User: The target is the biopolymer transporter ExbD from Sphingomonadaceae.

Target sequence: MAMSTGGGGEDAPLSDINTTPLVDVMLGGQCAVFWNQSRVRSQELLQLAVDKLKTEIDRQGGPNAAGLTLPEAHIRGDVNSPYRCIGGTIFTMQQAGFARVGFISEPAPAGG

Starting binder: SEEFLEGYQNFLSPEILEKAREKIKKAKSPKEEYKALLDVVEKYMPPSEKKENIVKFLKEMIAQ

Co-folded model of the target and the binder:
Amino acid sequence: MAMSTGGGGEDAPLSDINTTPLVDVMLGGQCAVFWNQSRVRSQELLQLAVDKLKTEIDRQGGPNAAGLTLPEAHIRGDVNSPYRCIGGTIFTMQQAGFARVGFISEPAPAGG
Amino acid sequence: SEEFLEGYQNFLSPEILEKAREKIKKAKSPKEEYKALLDVVEKYMPPSEKKENIVKFLKEMIAQ
């Protein structure tokens, strides 16, 4: 979606439209946590999340900026233990200051 | 047990975590791990909105 065409002059690329910023965190086997595909300990996750939130708020003009759109955190679970492992990560992201933290899980395999 | 508690150290005091760790050692399923943590939080965590938030979450996980 980097190119647009039309009969009416110059248009900005669709990638410039306003969207809610997202932070994706992955859960792996044995409750491992991944940030940008790298394994992180929970204290590291907290600091990365705090820094990411601060950076995005600063980019938008600070906590009192008009039209401030706070980032959302999405936690994706590995197929094997999303139920067991999600709590610590949810509370870490909330402790960092994320107001919206969502979880995406996959069903356990049938017949198990 | 330490895998289940990963991340809660950013949220809960070391005293509460130690009590939870001892009780969770005896849990035989993720649901039992959640029940053990809930019991410790309800008994030992001081009243706060923080406590209410984690209690609500733990009850929801147990009810699944």

All structures and binding effects here are model predictions, so experiments might show something different.

Is N53K an upgrade over the starting binder?

Advisor: Yes, it's a predicted upgrade. In the binder's helix 4, N53 hydrogen-bonds to the target's Q94, whereas K53 only grazes the target's F91 and Q95. The gain may be indirect, since the binder's helix 1 shifts its contacts: E6 and Y8 add hydrogen bonds to the target's S42 and G88, while N10 loses its bond to T92 and meets Q43. This design becomes the reference for the next comparison.

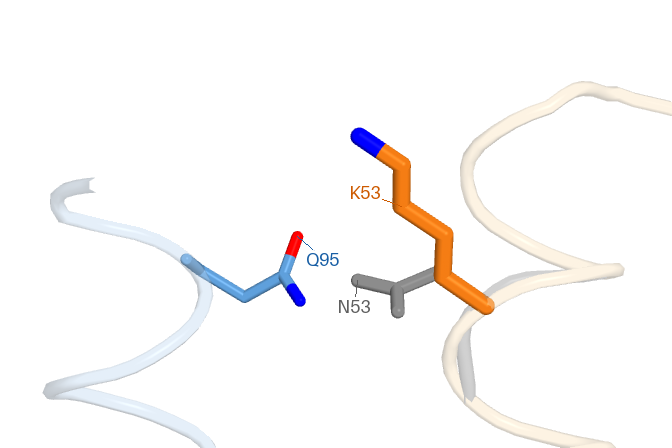
N53K near the target's Q95, with the old binder overlaid on the new pose, the old side chain gray, the new one orange and the target's residues blue. The close-ups each come from a single predicted structure, whose polar contacts are dashed; the text goes by what most predictions agree on, which may be fewer bonds.

User: Is the F57P variant predicted to bind more weakly than the reference, or more strongly?

Advisor: It is predicted to bind much more weakly. F57, in helix 4, lies against the target's G87, I90, F91 and Q94, and with proline no reliable binding arrangement emerges. Proline removes the aromatic ring and lacks the backbone NH that a helix needs, so it probably damages both the contact and its support.

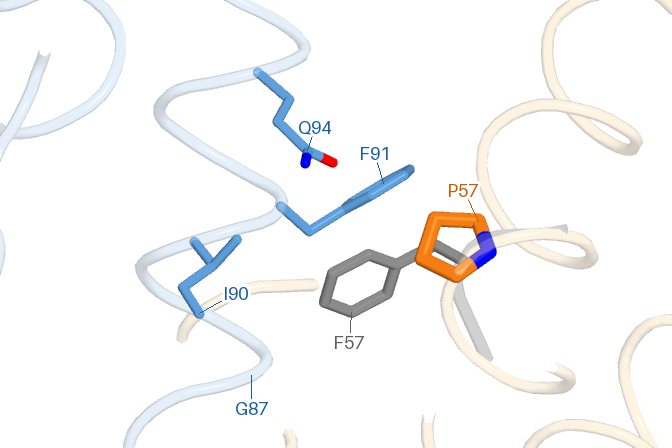
F57P overlaid on the earlier pose, beside the target's G87, I90, F91 and Q94.

User: Is G7L expected to disrupt binding?

Advisor: Yes, predicted binding suffers. The backbone of G7, in helix 1, hydrogen-bonds to the target's T92. Leucine loses that bond and presses against the target's C31, C85 and G88 instead. The added contact doesn't pay off, perhaps because a bulky side chain crowds a place where the two proteins sit close together.

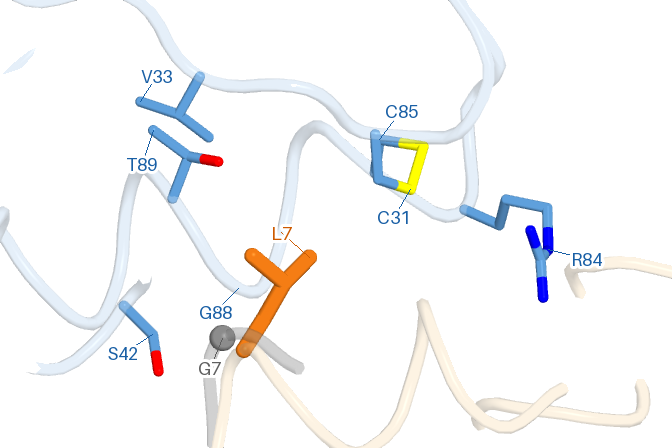
G7L with the target's C31, C85, G88 and neighbouring residues.

User: Would F11L make a stronger or a weaker candidate?

Advisor: A far weaker one, the predictions suggest. The binder's F11 spans the target's L46, F91, T92 and Q95, while leucine retains only F91 and Q95. Leucine is still hydrophobic, but it seems unable to cover this patch as a broad, flat ring does.

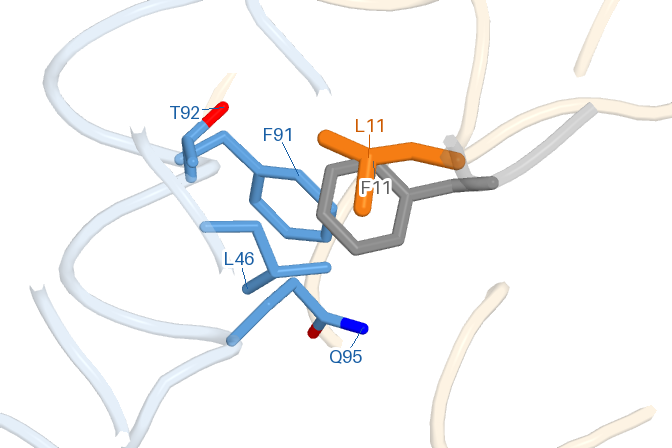
F11L with the target's L46, F91, T92 and Q95.

User: Rank G7P with P30G against the reference: which is predicted to bind more strongly?

Advisor: The variant is predicted to be stronger. P7 gives up glycine's hydrogen bond to the target's T92 and nestles against G88. In a binder loop, P30 rests on the target's Y83 and R84, which G30 hardly reaches. The binder's N10 and Y34 also gain hydrogen bonds, to the target's S42 and the R84 backbone respectively. A compact proline may fit where leucine doesn't, and glycine may relax the loop, but neither can be credited separately. Both mutations join the reference.

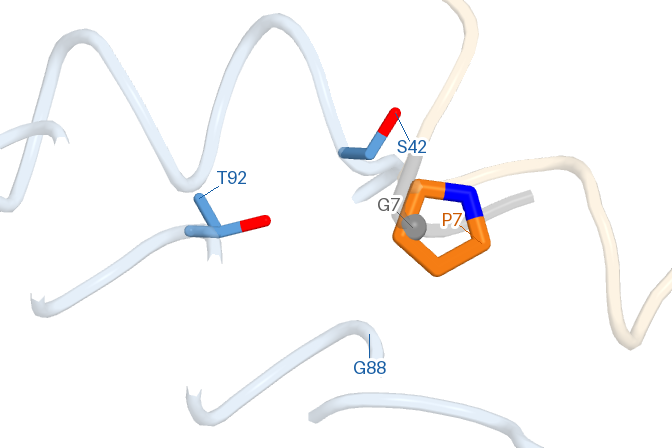
G7P with the target's S42, G88 and T92.

User: Is Q9V favourable or unfavourable for predicted binding?

Advisor: Neither; it looks neutral in the predictions. Q9, in helix 1, hydrogen-bonds to the target's S42. Valine's side chain cannot do that and only brushes the serine, and the binder's N10 loses a bond to S42 too. These bonds appear dispensable, and the reference keeps Q9.

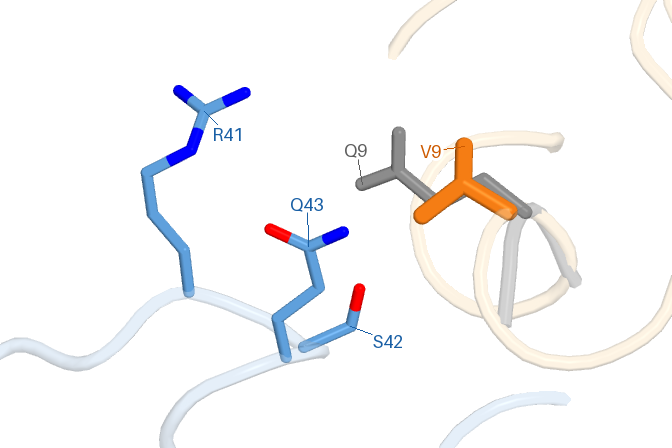
Q9V with the target's R41, S42 and Q43.

User: Is E3P an upgrade over the reference?

Advisor: No, it's a large predicted downgrade. E3, near the start of helix 1, touches the target's C31 and R84 and forms a salt bridge with that arginine. Proline keeps only C31. Further along the helix, Y8 loses its hold on the target's G88 and Q9 its bond to S42, suggesting that the glutamate helps position the whole helix.

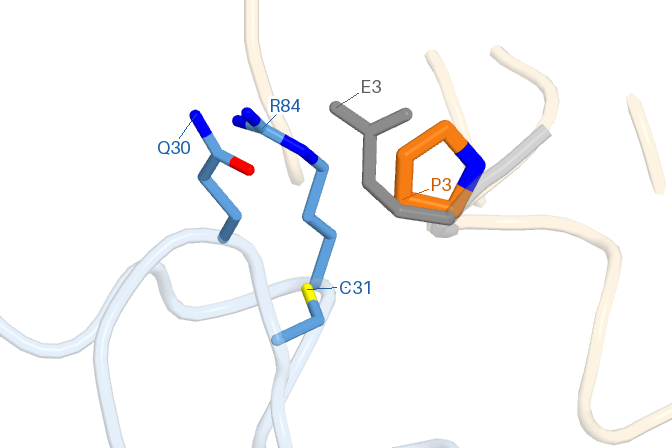
E3P with the target's Q30, C31 and R84.

User: Would the Y34E variant be expected to bind more weakly or more strongly?

Advisor: More weakly, according to the predictions. Y34, in the binder's helix 3, lies along the target's Y83, R84 and G87 and hydrogen-bonds to their backbone. Glutamate makes only faint contact with Y83. An acid might seem a good match for nearby R84, but no salt bridge appears, and this site seems to suit tyrosine's ring and hydroxyl donor.

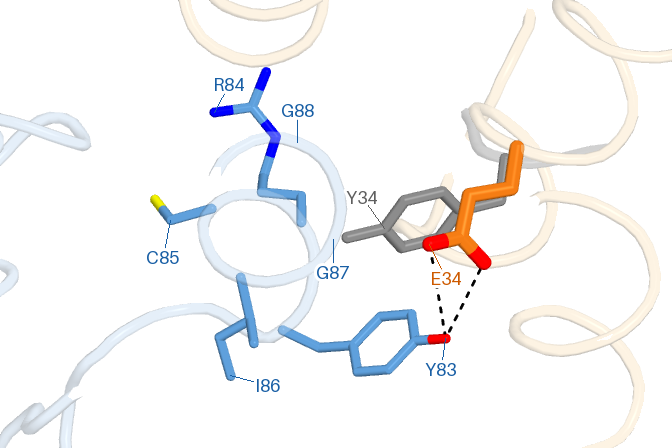
Y34E with the target's stretch from Y83 to G88.

User: Would E3S disrupt the modelled binding?

Advisor: Yes, severely, according to the predictions. Short, uncharged serine scarcely reaches the target's R84, losing both the salt bridge and the contact with C31. The binder's Y8 again comes away from the target's G88, and E6 loses a bond to S42. Since serine and proline both do badly, the likely cause is the loss of glutamate's reach and charge.

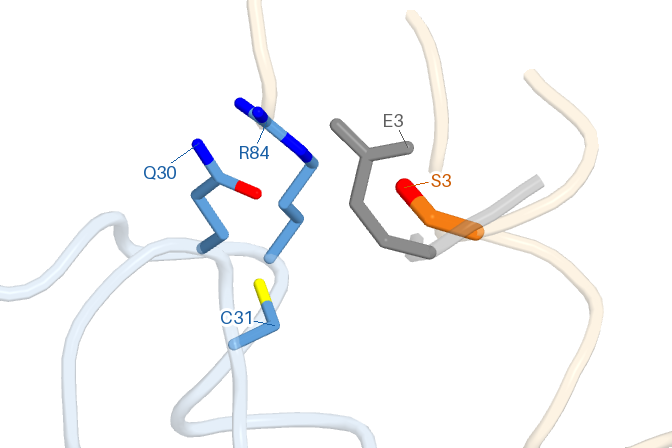
E3S with the target's Q30, C31 and R84.

User: Would K31Y with F57M make a stronger or a weaker candidate?

Advisor: Neither; the predictions are about equivalent. At binder position 31, lysine and tyrosine both just skim the target's Y83. M57 keeps phenylalanine's contacts with the target's G87 and F91 but loses I90, while the binder's M61 picks up I86. Methionine, hydrophobic and comfortable in a helix, may be an adequate substitute where proline isn't, though the two mutations could be offsetting each other. Neither is carried forward.

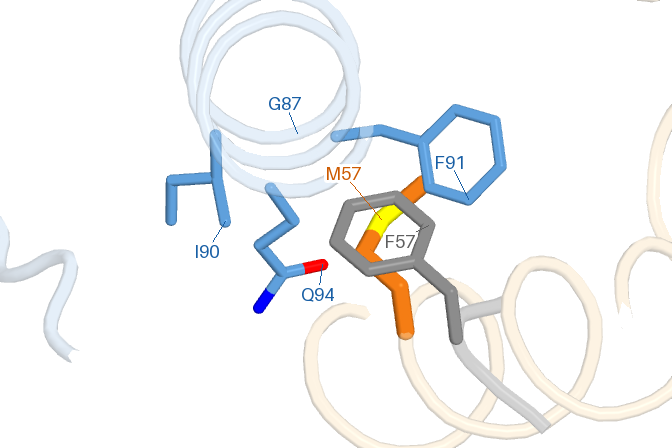
F57M with the target's G87, I90, F91 and Q94.

User: Rank F4Y with E6L against the reference.

Advisor: The reference is predicted to bind far more strongly. Y4 stays against the target's R84, as F4 does, and adds a hydrogen bond through its backbone. L6 still touches the target's S42 but loses all of glutamate's hydrogen bonds to it. The binder's E3 also loses the target's C31 and R84, salt bridge included. These lost polar links plausibly explain the drop, but the blame can't be assigned to one mutation.

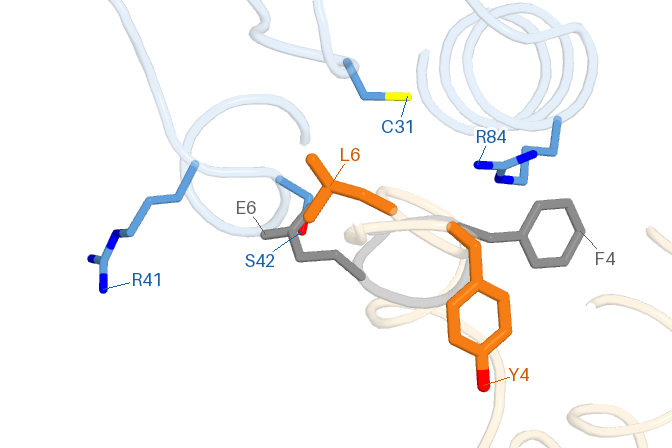
F4Y and E6L with the target's C31, R41, S42 and R84.

User: Is E33P favourable or unfavourable?

Advisor: Favourable, as modelled. E33, early in helix 3, forms a salt bridge with the target's R84, which proline barely reaches. The binder's K31 now settles against the target's Y83, while E3 loses some contact with R84. Proline is often tolerated near the start of a helix and may set a useful backbone shape, though the contacts alone don't explain the gain. E33P joins the reference.

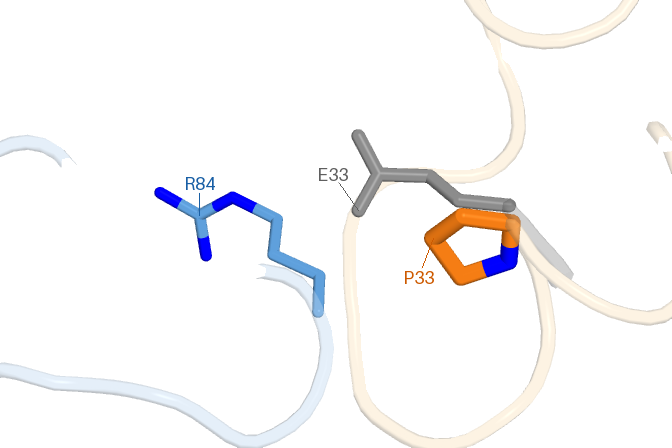
E33P beside the target's R84.

User: Is P33V an upgrade over that reference?

Advisor: No, it's a steep predicted downgrade. P33 has only marginal contact with the target's R84, yet valine leaves the binder without a dependable docked position. That suggests an effect on the binder's own shape. Valine branches close to the backbone and may fit this turn of helix worse than either proline or glutamate.

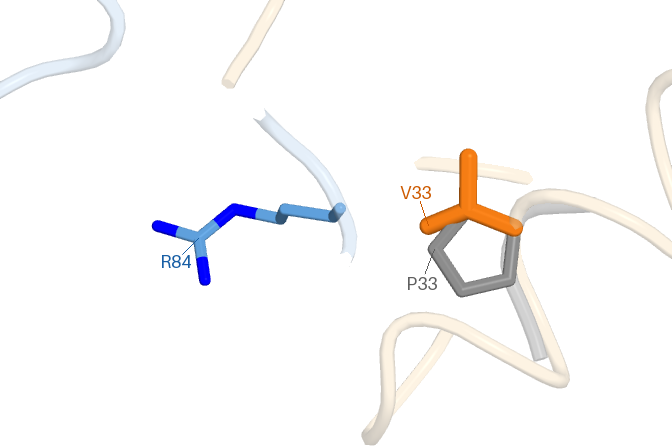
P33V overlaid on the earlier pose, near the target's R84.

User: Is the F11V variant's predicted binding weaker or stronger?

Advisor: Weaker, as computed. Valine keeps the target's F91 but loses L46, T92 and Q95, and the binder's Y8 and N10 lose hydrogen bonds to the target's G88 and S42. As with leucine, a smaller side chain seems to leave the patch underfilled. The contacts don't explain why the drop is milder with valine.

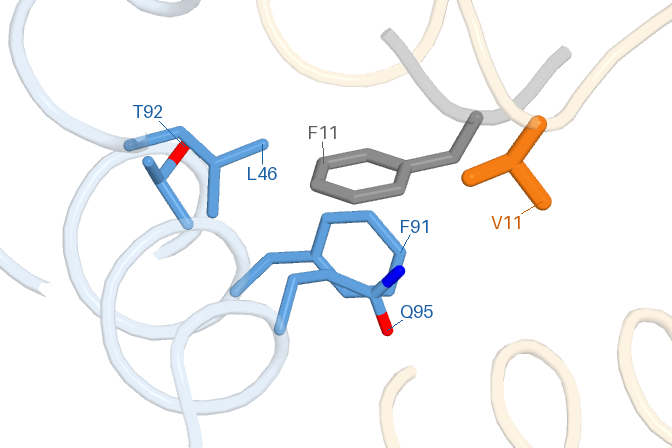
F11V with the target's L46, F91, T92 and Q95.

User: Would P7F be expected to disrupt binding?

Advisor: Yes, binding is predicted to weaken. P7 sits against the target's G88, and phenylalanine extends to V33, C85 and T89 as well. Meanwhile, the binder's E6 loses its side-chain grip on the target's S42. Together with the leucine result, this suggests that bulk at position 7 nudges helix 1 out of place.

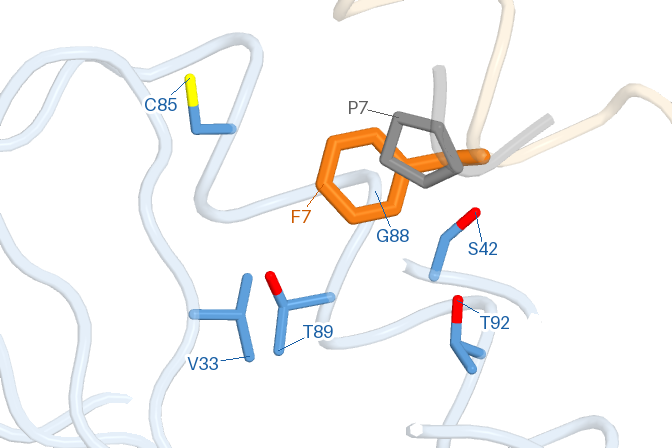
P7F with the target's V33, S42, C85, G88, T89 and T92.

User: Would M61H make a stronger or a weaker candidate?

Advisor: A weaker one, by prediction. M61, in helix 4, lies against the target's Y83 and G87, with its backbone hydrogen-bonded to Y83. Histidine keeps all of this and adds a side-chain bond to Y83, so the contacts don't account for the loss. Possibly a flexible, nonpolar side chain fits better than a polar ring that must shed water.

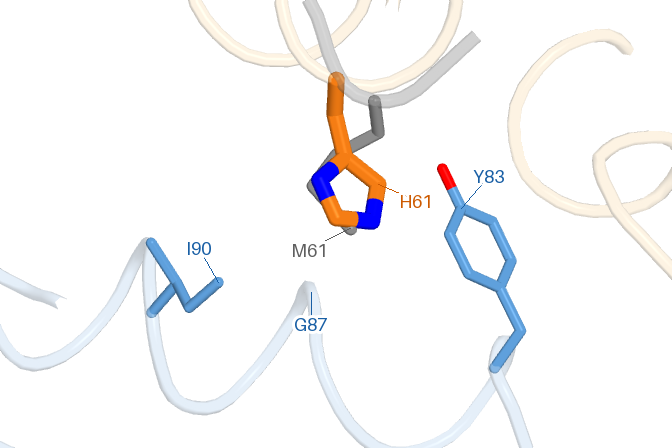
M61H with the target's Y83, G87 and I90.

User: Rank G30P with K53N against the reference.

Advisor: The reference is predicted to be much stronger. Both mutations restore starting residues. G30 lightly touches the target's Y83 and R84, and K53 its F91 and Q95, whereas P30 and N53 hold no lasting contact. The binder's Y8 loses the target's G88, and E6 loses a bond to S42, undoing gains that accompany N53K. These positions may influence how the binder sits, though this design can't separate their effects.

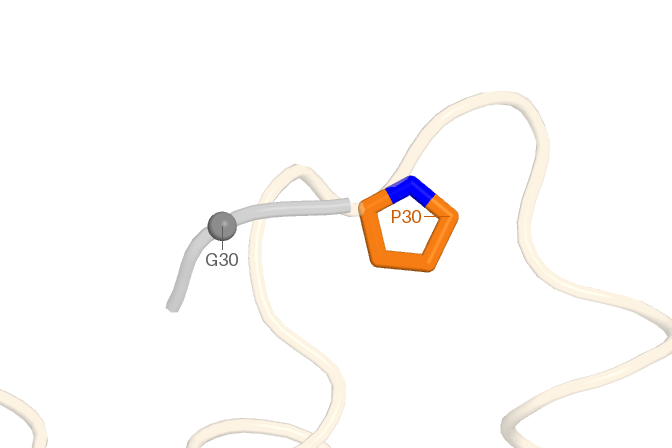
G30P with the old binder overlaid on the new pose and no target residue close enough to draw.

User: Is E6P favourable or unfavourable?

Advisor: Strongly unfavourable in the predictions. The binder's E6 hydrogen-bonds to the target's S42 through both its side chain and its backbone, and with proline no convincing complex forms. Proline removes the carboxylate and may also distort helix 1, particularly beside P7.

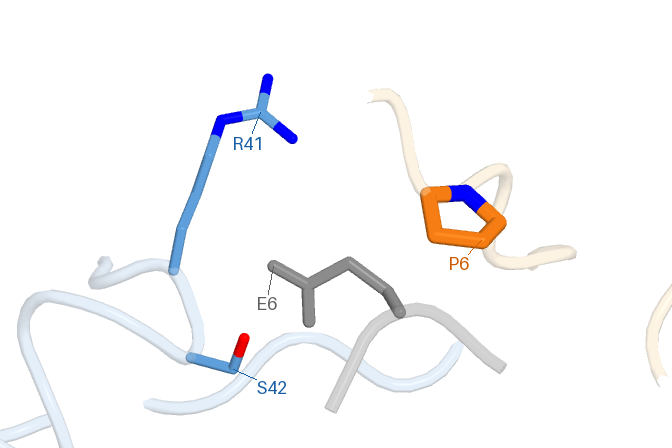
E6P overlaid on the earlier pose, beside the target's R41 and S42.

User: Which design is best overall, and what does this target want from a binder?

Advisor: The best design carries G7P, P30G, E33P and N53K. It is predicted to bind far better than the starting binder, with a confidently modelled interface.

Final binder: SEEFLEPYQNFLSPEILEKAREKIKKAKSGKEPYKALLDVVEKYMPPSEKKEKIVKFLKEMIAQ

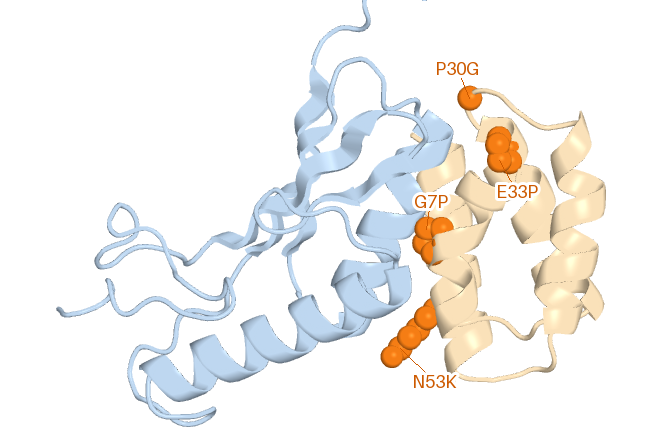
The final complex, with the target pale blue, the binder pale orange and the side chains that differ from the start as orange spheres.

The predictions favour large aromatic or hydrophobic side chains along the target's helix from Y83 to Q95. The binder's Y8, F11, I54 and F57 gather around the target's F91, while Y34 and M61 cover its Y83 and G87. Position 11 prefers phenylalanine, 34 tyrosine and 61 methionine, and 57 may accept methionine too.

On the polar side, they favour glutamate at binder position 3, near the target's Q30, C31 and R84, although its salt bridge isn't evident in the final model. Glutamate also looks best at position 6, bonded to the target's S42, whereas Q9 is replaceable. Position 7, facing the target's G88, appears to need a compact residue. At the margins, the preferred combination is G30, P33 and K53, despite how little they touch the target.

The predictions argue against bulk at binder position 7, smaller side chains at 11, valine at 33 and proline at 3, 6 or 57. They also give no reason to chase contacts for their own sake: the extra hydrogen bond from H61 accompanies weaker predicted binding, while giving up the E33 salt bridge for proline improves it.